Mutations in a helical minibinder against a DUF3052 protein

The target is a DUF3052 domain-containing protein from Chloroflexota, possibly a single domain of it: MGRHLISELITSFGFTVGDSILVIAPPFEYLKKLQLPEWNLHIFTNAHSNGLFDAVHIFALNQLDVMELAPAATAVLKKNGLLWFSFPNKTVNKTKATDLSHLNGWDTLTDSGWSINETNECLDGWSSIRFIECDF

The starting binder has 76 residues: LEEQIRKAEQYLRDYTEYHKENVAAYKEFIATTTDPKERAIAKRFLKDEKDGYKVRKRRAEKKIFNLRRQLRRARA

In silico complex, binder last:
């Protein structure tokens, strides 16, 4: 049911066949979609001390999550790797209180030299932001 | 302080609900999949979900406890 739609979702995050991806606190259905065999993604749900990842994707419910998870996430990301943060989409989750939006809640990252580069609305129930490290 | 406590308690409720939804989805998949490799991977992800929940729950509870202690001191 939508191998094509799943591939479009994976492409929308900028992942490449064979990527090593760390996903923190993800919804189960996202992990299942990432297992699509033709992508040969190497999916991890915990960090390991000797490994760096092509992408790190953090699911955060609020600013506290961002503050606690961002330092560890940036530490295990390969140079030029993809850093994504996803937060609840207010349109589909009217009972959750979140202080994150596309414009607000990212001081932990922006104060540490990261800037918002793009957004992604393709993952149902979530809004996603990709951060890039600022050049010097 | 009272608003900070309310927000922290809301976070703990929301995160607990999110955790329960994920655990239920993992268990359903583990019970119904016919592929032993998929089952093994899902069991690993479920363990990480449970471990991550314990850590984040403990941190949230400690924050609430500390904020409530601060509030009691401010009212005394």

The binder lays two helices across the target. One part of the site is a largely hydrophobic patch formed by target Phe28, Leu31 and Ile43, edged by Lys32, Thr45 and Asn46. The other runs from target Leu61 and Asn62 to the acidic Asp65 and Glu68, with the loop around Lys96 alongside. All structures and outcomes here are computed, and none has been tested by experiment. Each mutant is made from, and compared with, the template, meaning the best design so far.

The first mutant combines A25M and D48P. Binder Ala25 rests on target Phe28, and Asp48 on helix 2 hydrogen-bonds to target Thr45 and Asn46. The pair is predicted to diminish binding. Met25 still meets Phe28, but Pro48 only grazes Thr45. Proline cannot make those hydrogen bonds and tends to distort a helix, so it is the likelier cause, though it is not tested alone.

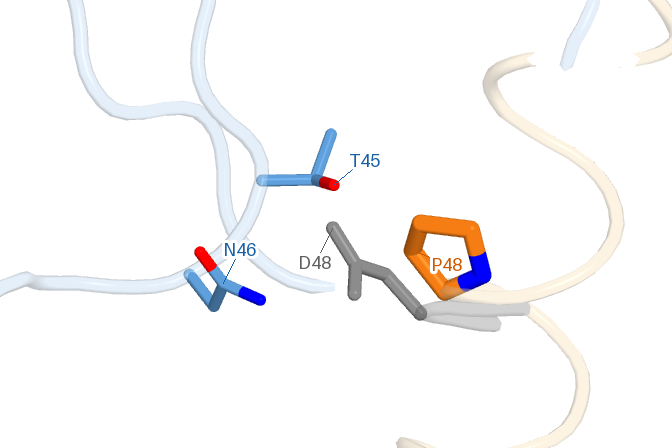
D48P beside target Thr45 and Asn46, with the old side chain in gray, the new one in orange and target residues in blue. The close-ups each come from a single predicted structure, whose polar contacts are dashed; the text counts only contacts that most of the models share.

N22W and E49Y come next. Binder Asn22 hydrogen-bonds to the backbone of target Phe28, while Glu49 just brushes target Pro26. The calculation strongly disfavors this mutant, and cannot place it on the target with confidence. Two large rings may simply not fit so close to the target backbone, but their effects cannot be separated.

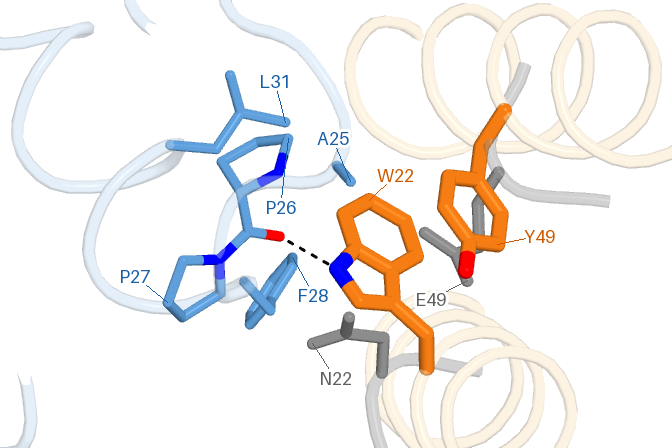
N22W and E49Y with target Ala25, Pro26, Pro27, Phe28 and Leu31.

F29L changes a helix 1 ring that lies against target Phe28 and Lys32. The mutant is a poorer predicted binder. Leu29 keeps the contact with Phe28 and loses Lys32, which suggests that a broad aromatic face is needed to cover both.

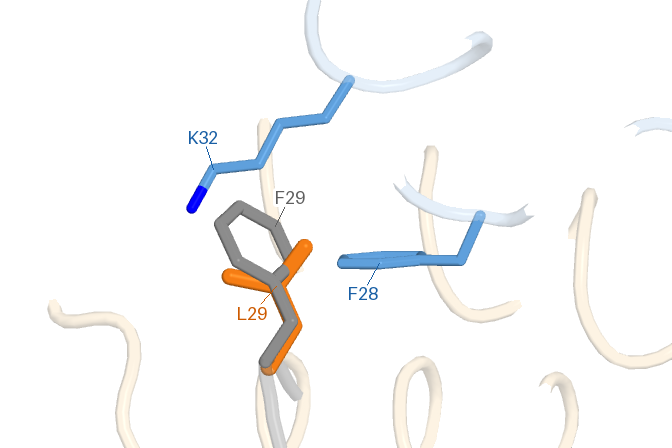
F29L next to target Phe28 and Lys32.

Y15F and F45R alter one aromatic residue on each helix. Binder Tyr15 sits on target Leu61, and Phe45 on target Leu31, Ile43 and Thr45. Predicted binding is essentially unchanged. Phe15 hardly reaches Leu61, while Arg45 gives up Leu31, keeps the other two and hydrogen-bonds to target Gln35. Binder Glu38 also engages target Lys32 and Gln35, so polar gains may offset lost packing.

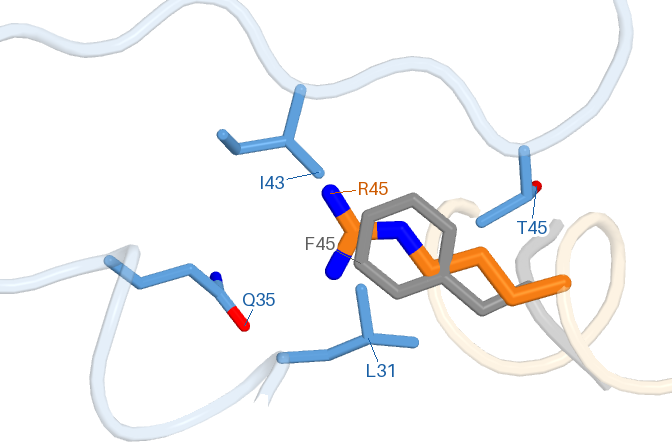
F45R among target Leu31, Gln35, Ile43 and Thr45.

F45W revisits that ring over the hydrophobic patch, together with R75N at a position with no lasting target contact. This combination is expected to enhance affinity and becomes the template. Trp45 spans target Phe28, Leu31, Lys32, Gln35 and Thr45, and binder Glu38 forms a salt bridge with Lys32. Wider coverage by the indole is the plausible explanation, although a contribution from R75N cannot be excluded.

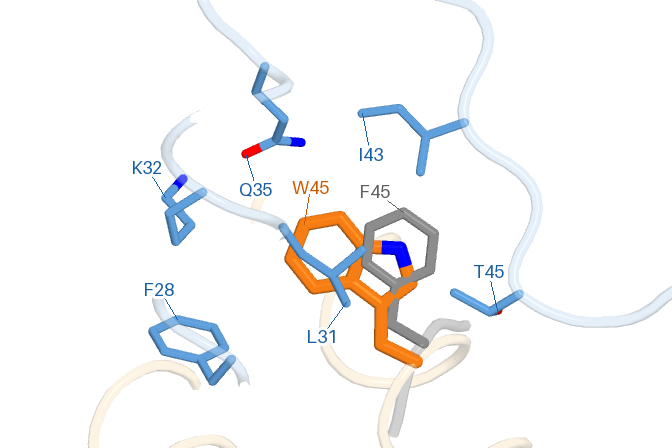
F45W with target Phe28, Leu31, Lys32, Gln35, Ile43 and Thr45.

A60V enlarges a helix 2 residue that makes no steady contact with the target. The calculation is indifferent to it. Val60 also stays off the target, and new contacts elsewhere, including a salt bridge from binder Glu21 to target Lys96, bring no net gain.

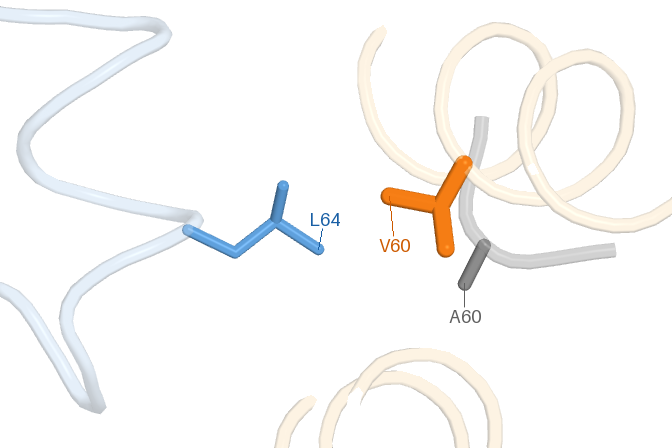
A60V near target Leu64.

L46F changes another helix 2 residue with no regular partner on the target. It gives a better predicted binder and is carried forward. Phe46 makes no steady contact either, but binder Tyr15 now hydrogen-bonds to target Asn62 and Asp65, while Trp45 loses Lys32 and Tyr26 loses target Leu31. The ring may adjust how the binder's helices sit, though its own contacts do not explain the gain.

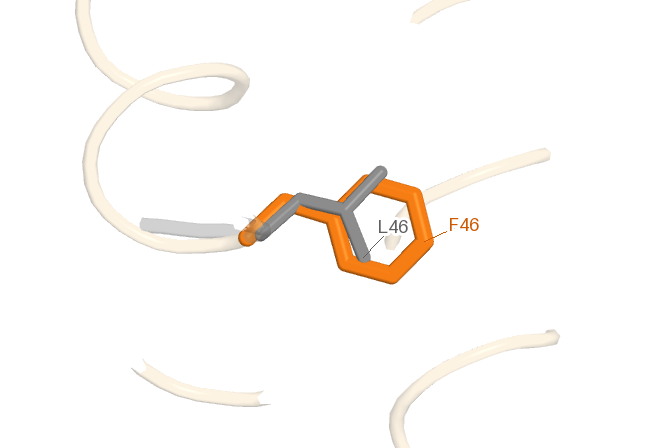
L46F, with no target residue close enough to be drawn.

E17L, A25S and R59K are made together. Binder Glu17 is clear of the target, Ala25 touches target Phe28, and Arg59 forms a salt bridge with target Glu68. Expected affinity stays about level. Leu17 remains clear, Ser25 keeps Phe28 and Lys59 preserves the bridge, so either positive side chain seems to serve there.

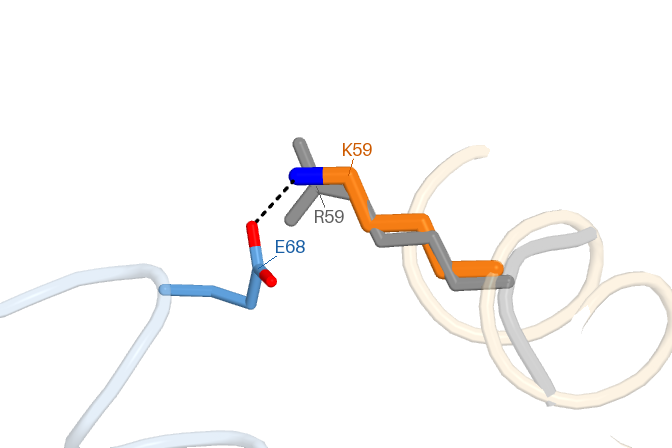
R59K opposite target Glu68.

Another mutant carries Y15E, F29R and E38S. Binder Tyr15 lies across target Leu61, Asn62 and Asp65, Phe29 covers target Phe28 and Lys32, and Glu38 bonds to Lys32 and Gln35. The set is predicted to diminish binding sharply. Glu15 retains Leu61 and Asn62 but brings a negative charge close to Asp65, and neither Arg29 nor Ser38 holds Lys32. Charge repulsion and the loss of both Lys32 contacts could each contribute.

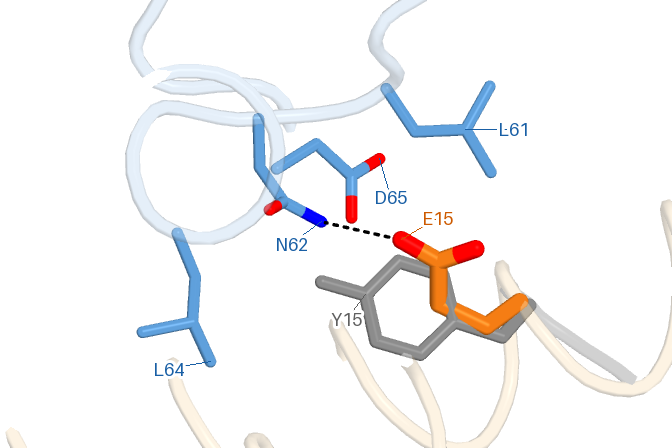
Y15E facing target Leu61, Asn62, Leu64 and Asp65.

Y18D removes a helix 1 ring that touches target Leu61 and Trp126 and hydrogen-bonds to the backbone of target Ala25. The change leaves predicted binding much as it was. Asp18 keeps Leu61 and forms a salt bridge with target Lys96, which may compensate for what the ring provided.

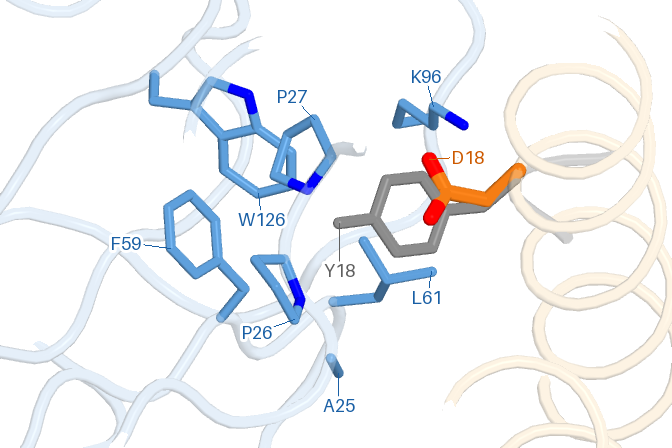
Y18D with target Ala25, Pro26, Pro27, Phe59, Leu61, Lys96 and Trp126.

R56K swaps a helix 2 arginine that, in this template, only skims target Ala25 and Asp65. The mutant is neither favored nor disfavored by the calculation. Lys56 makes a salt bridge with Asp65, while binder Tyr15 loses its hold on target Asn62. A long, positive side chain of either kind appears acceptable, and the template keeps arginine.

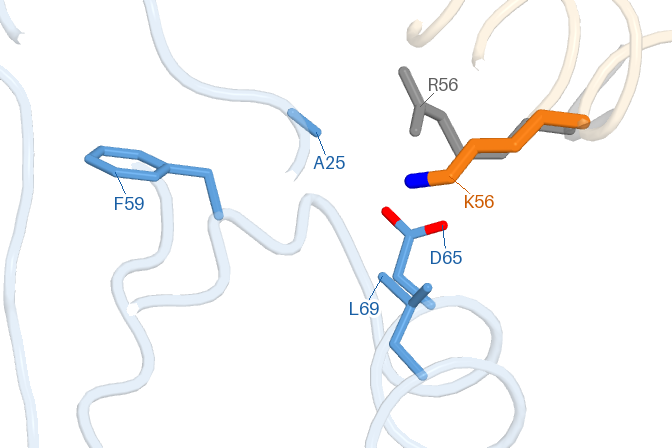
R56K near target Ala25, Phe59, Asp65 and Leu69.

Y11I, I41T and V55A follow. Binder Tyr11 contacts target Asn62 and hydrogen-bonds to target Asp99, Ile41 lightly touches target Gln35, and Val55 has no steady partner. Together they are predicted to boost binding, and all three enter the template. Ile11 keeps Asn62 without the Asp99 bond, and the other two positions remain peripheral. Binder Gln10 now lies against target Lys96, and Asp14 bonds to that residue's backbone. A smaller residue at 11 may let helix 1 settle against the loop, but no mutant isolates it.

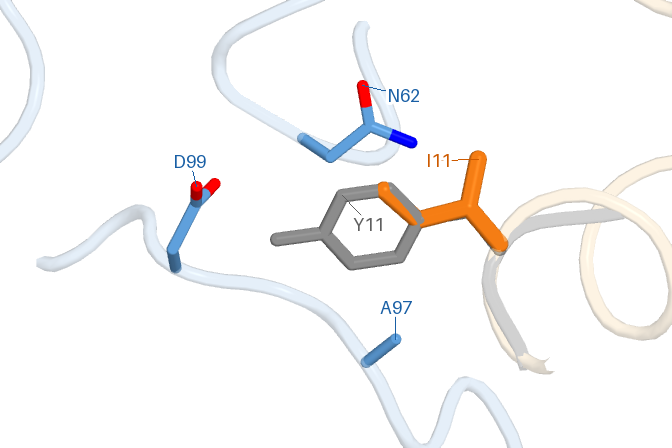
Y11I beside target Asn62, Ala97 and Asp99.

Q10E puts a charge on the binder glutamine that rests against target Lys96 and Ala97. No real change in affinity is expected. Glu10 touches only Ala97 and forms no salt bridge with the lysine, while binder Asp14 loses part of its grip on the loop. An opposite charge nearby does not guarantee a pairing.

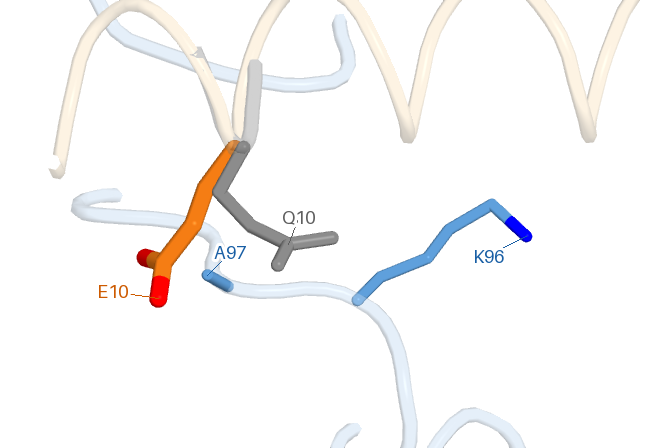
Q10E next to target Lys96 and Ala97.

D14N is paired with A25L. Binder Asp14 touches target Thr95 and hydrogen-bonds to the backbone of Lys96 and Ala97, and binder Ala25 sits on target Phe28. The result is an equally good predicted binder, or nearly so. Asn14 retains only the Ala97 bond, Leu25 extends to target Glu29, and binder Tyr18 and Glu21 take up Lys96. The loop seems able to accept several arrangements of partners.

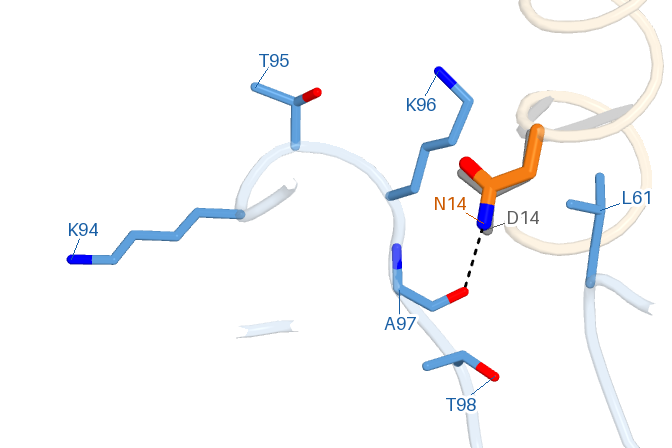
D14N with target Leu61 and the loop from Lys94 to Thr98.

I11L, E38A and R56V are combined. Binder Ile11 meets target Asn62, Glu38 pairs with target Lys32, and Arg56 now has both a salt bridge to target Asp65 and a hydrogen bond to the backbone of target Phe59. This mutant is expected to reduce affinity greatly. Leu11 still meets Asn62, but Ala38 and Val56 no longer hold the target. Losing a salt bridge in each part of the site is the likeliest reason, though the individual costs are unknown.

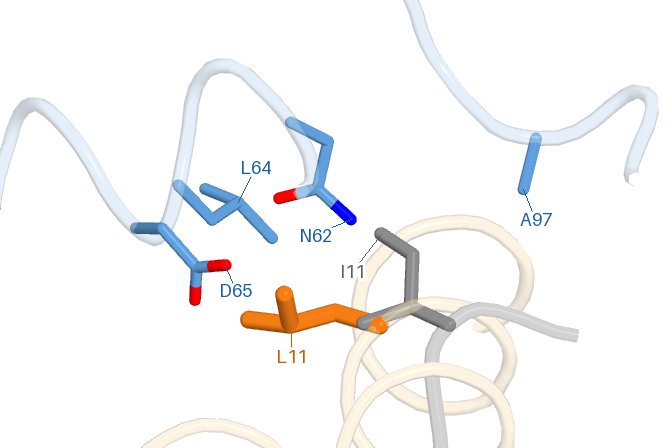
I11L near target Asn62, Leu64, Asp65 and Ala97.

R56H changes only that binder arginine, with its links to target Asp65 and Phe59. The calculation disfavors it. His56 hydrogen-bonds to Asp65 but loses the salt bridge and the backbone bond, and some helix 1 contacts with the target's Lys96 loop also disappear. Histidine is shorter and mostly uncharged. Given that lysine was tolerated earlier, reach and positive charge probably matter here.

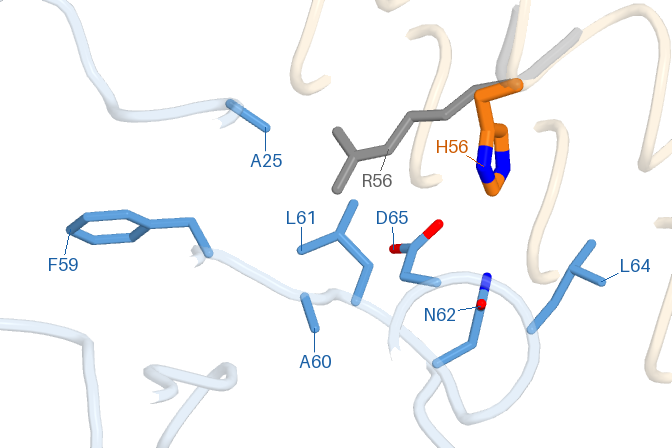
R56H with target Ala25, Phe59, Ala60, Leu61, Asn62, Leu64 and Asp65.

Y15M and Y26W both fall on helix 1. Binder Tyr15 covers target Leu61 and hydrogen-bonds to Asn62 and Asp65, while Tyr26 leans on target Phe28. The mutant is a far poorer predicted binder. Met15 makes only glancing contact with Leu61, whereas Trp26 keeps Phe28 and adds Leu31. The lost tyrosine bonds are the likelier cause, though Trp26 may share in it. The earlier tolerance of Y15F is consistent with this, since that template lacked those bonds.

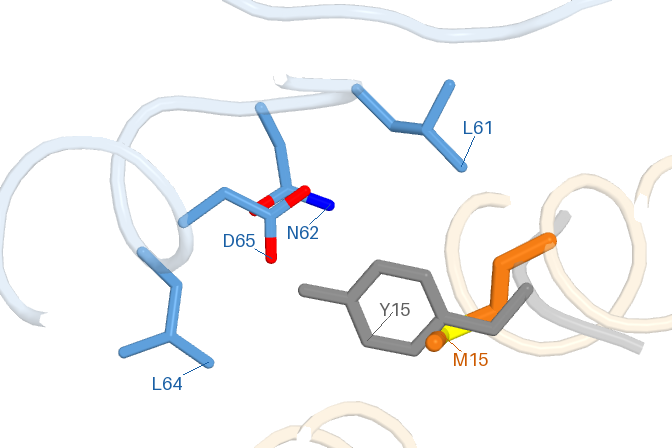
Y15M facing target Leu61, Asn62, Leu64 and Asp65.

The best design overall carries Y11I, I41T, F45W, L46F, V55A and R75N. It is a far better predicted binder than the starting design, and its interface is modelled with confidence. Its sequence is: LEEQIRKAEQILRDYTEYHKENVAAYKEFIATTTDPKERATAKRWFKDEKDGYKARKRRAEKKIFNLRRQLRRANA

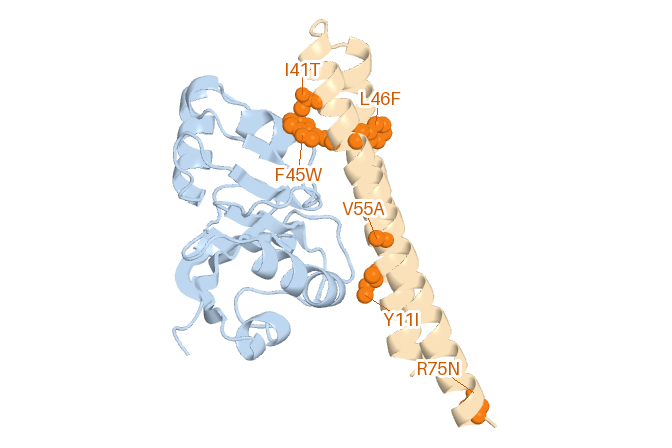
The final complex, with the target in pale blue, the binder in pale orange and side chains that differ from the start as orange spheres.

For this target, the predictions favor broad aromatic side chains over the patch around target Phe28 and Leu31, with tryptophan at binder position 45 and phenylalanine at 29. In the other part of the site, they favor a tyrosine at 15 that can bond to target Asn62 and Asp65, and a long, positive residue at 56 facing Asp65. The best design also keeps Glu38 against target Lys32, Asp48 against Thr45 and Asn46, and Asn22 against the backbone near Phe28, though each was replaced only alongside other mutations. Phenylalanine at 46 is favored despite lying off the interface, and isoleucine at 11 belongs to a favored combination. Binder positions 10, 14, 18, 25 and 60 tolerate some variation, and 59 accepts arginine or lysine.

The predictions argue against leucine at binder position 29 and against short or uncharged residues at 56. With less certainty about the individual mutations, they also discourage an acid or methionine at 15, proline at 48, bulky rings at 22 and 49 together, and leaving target Lys32 without its acidic partner.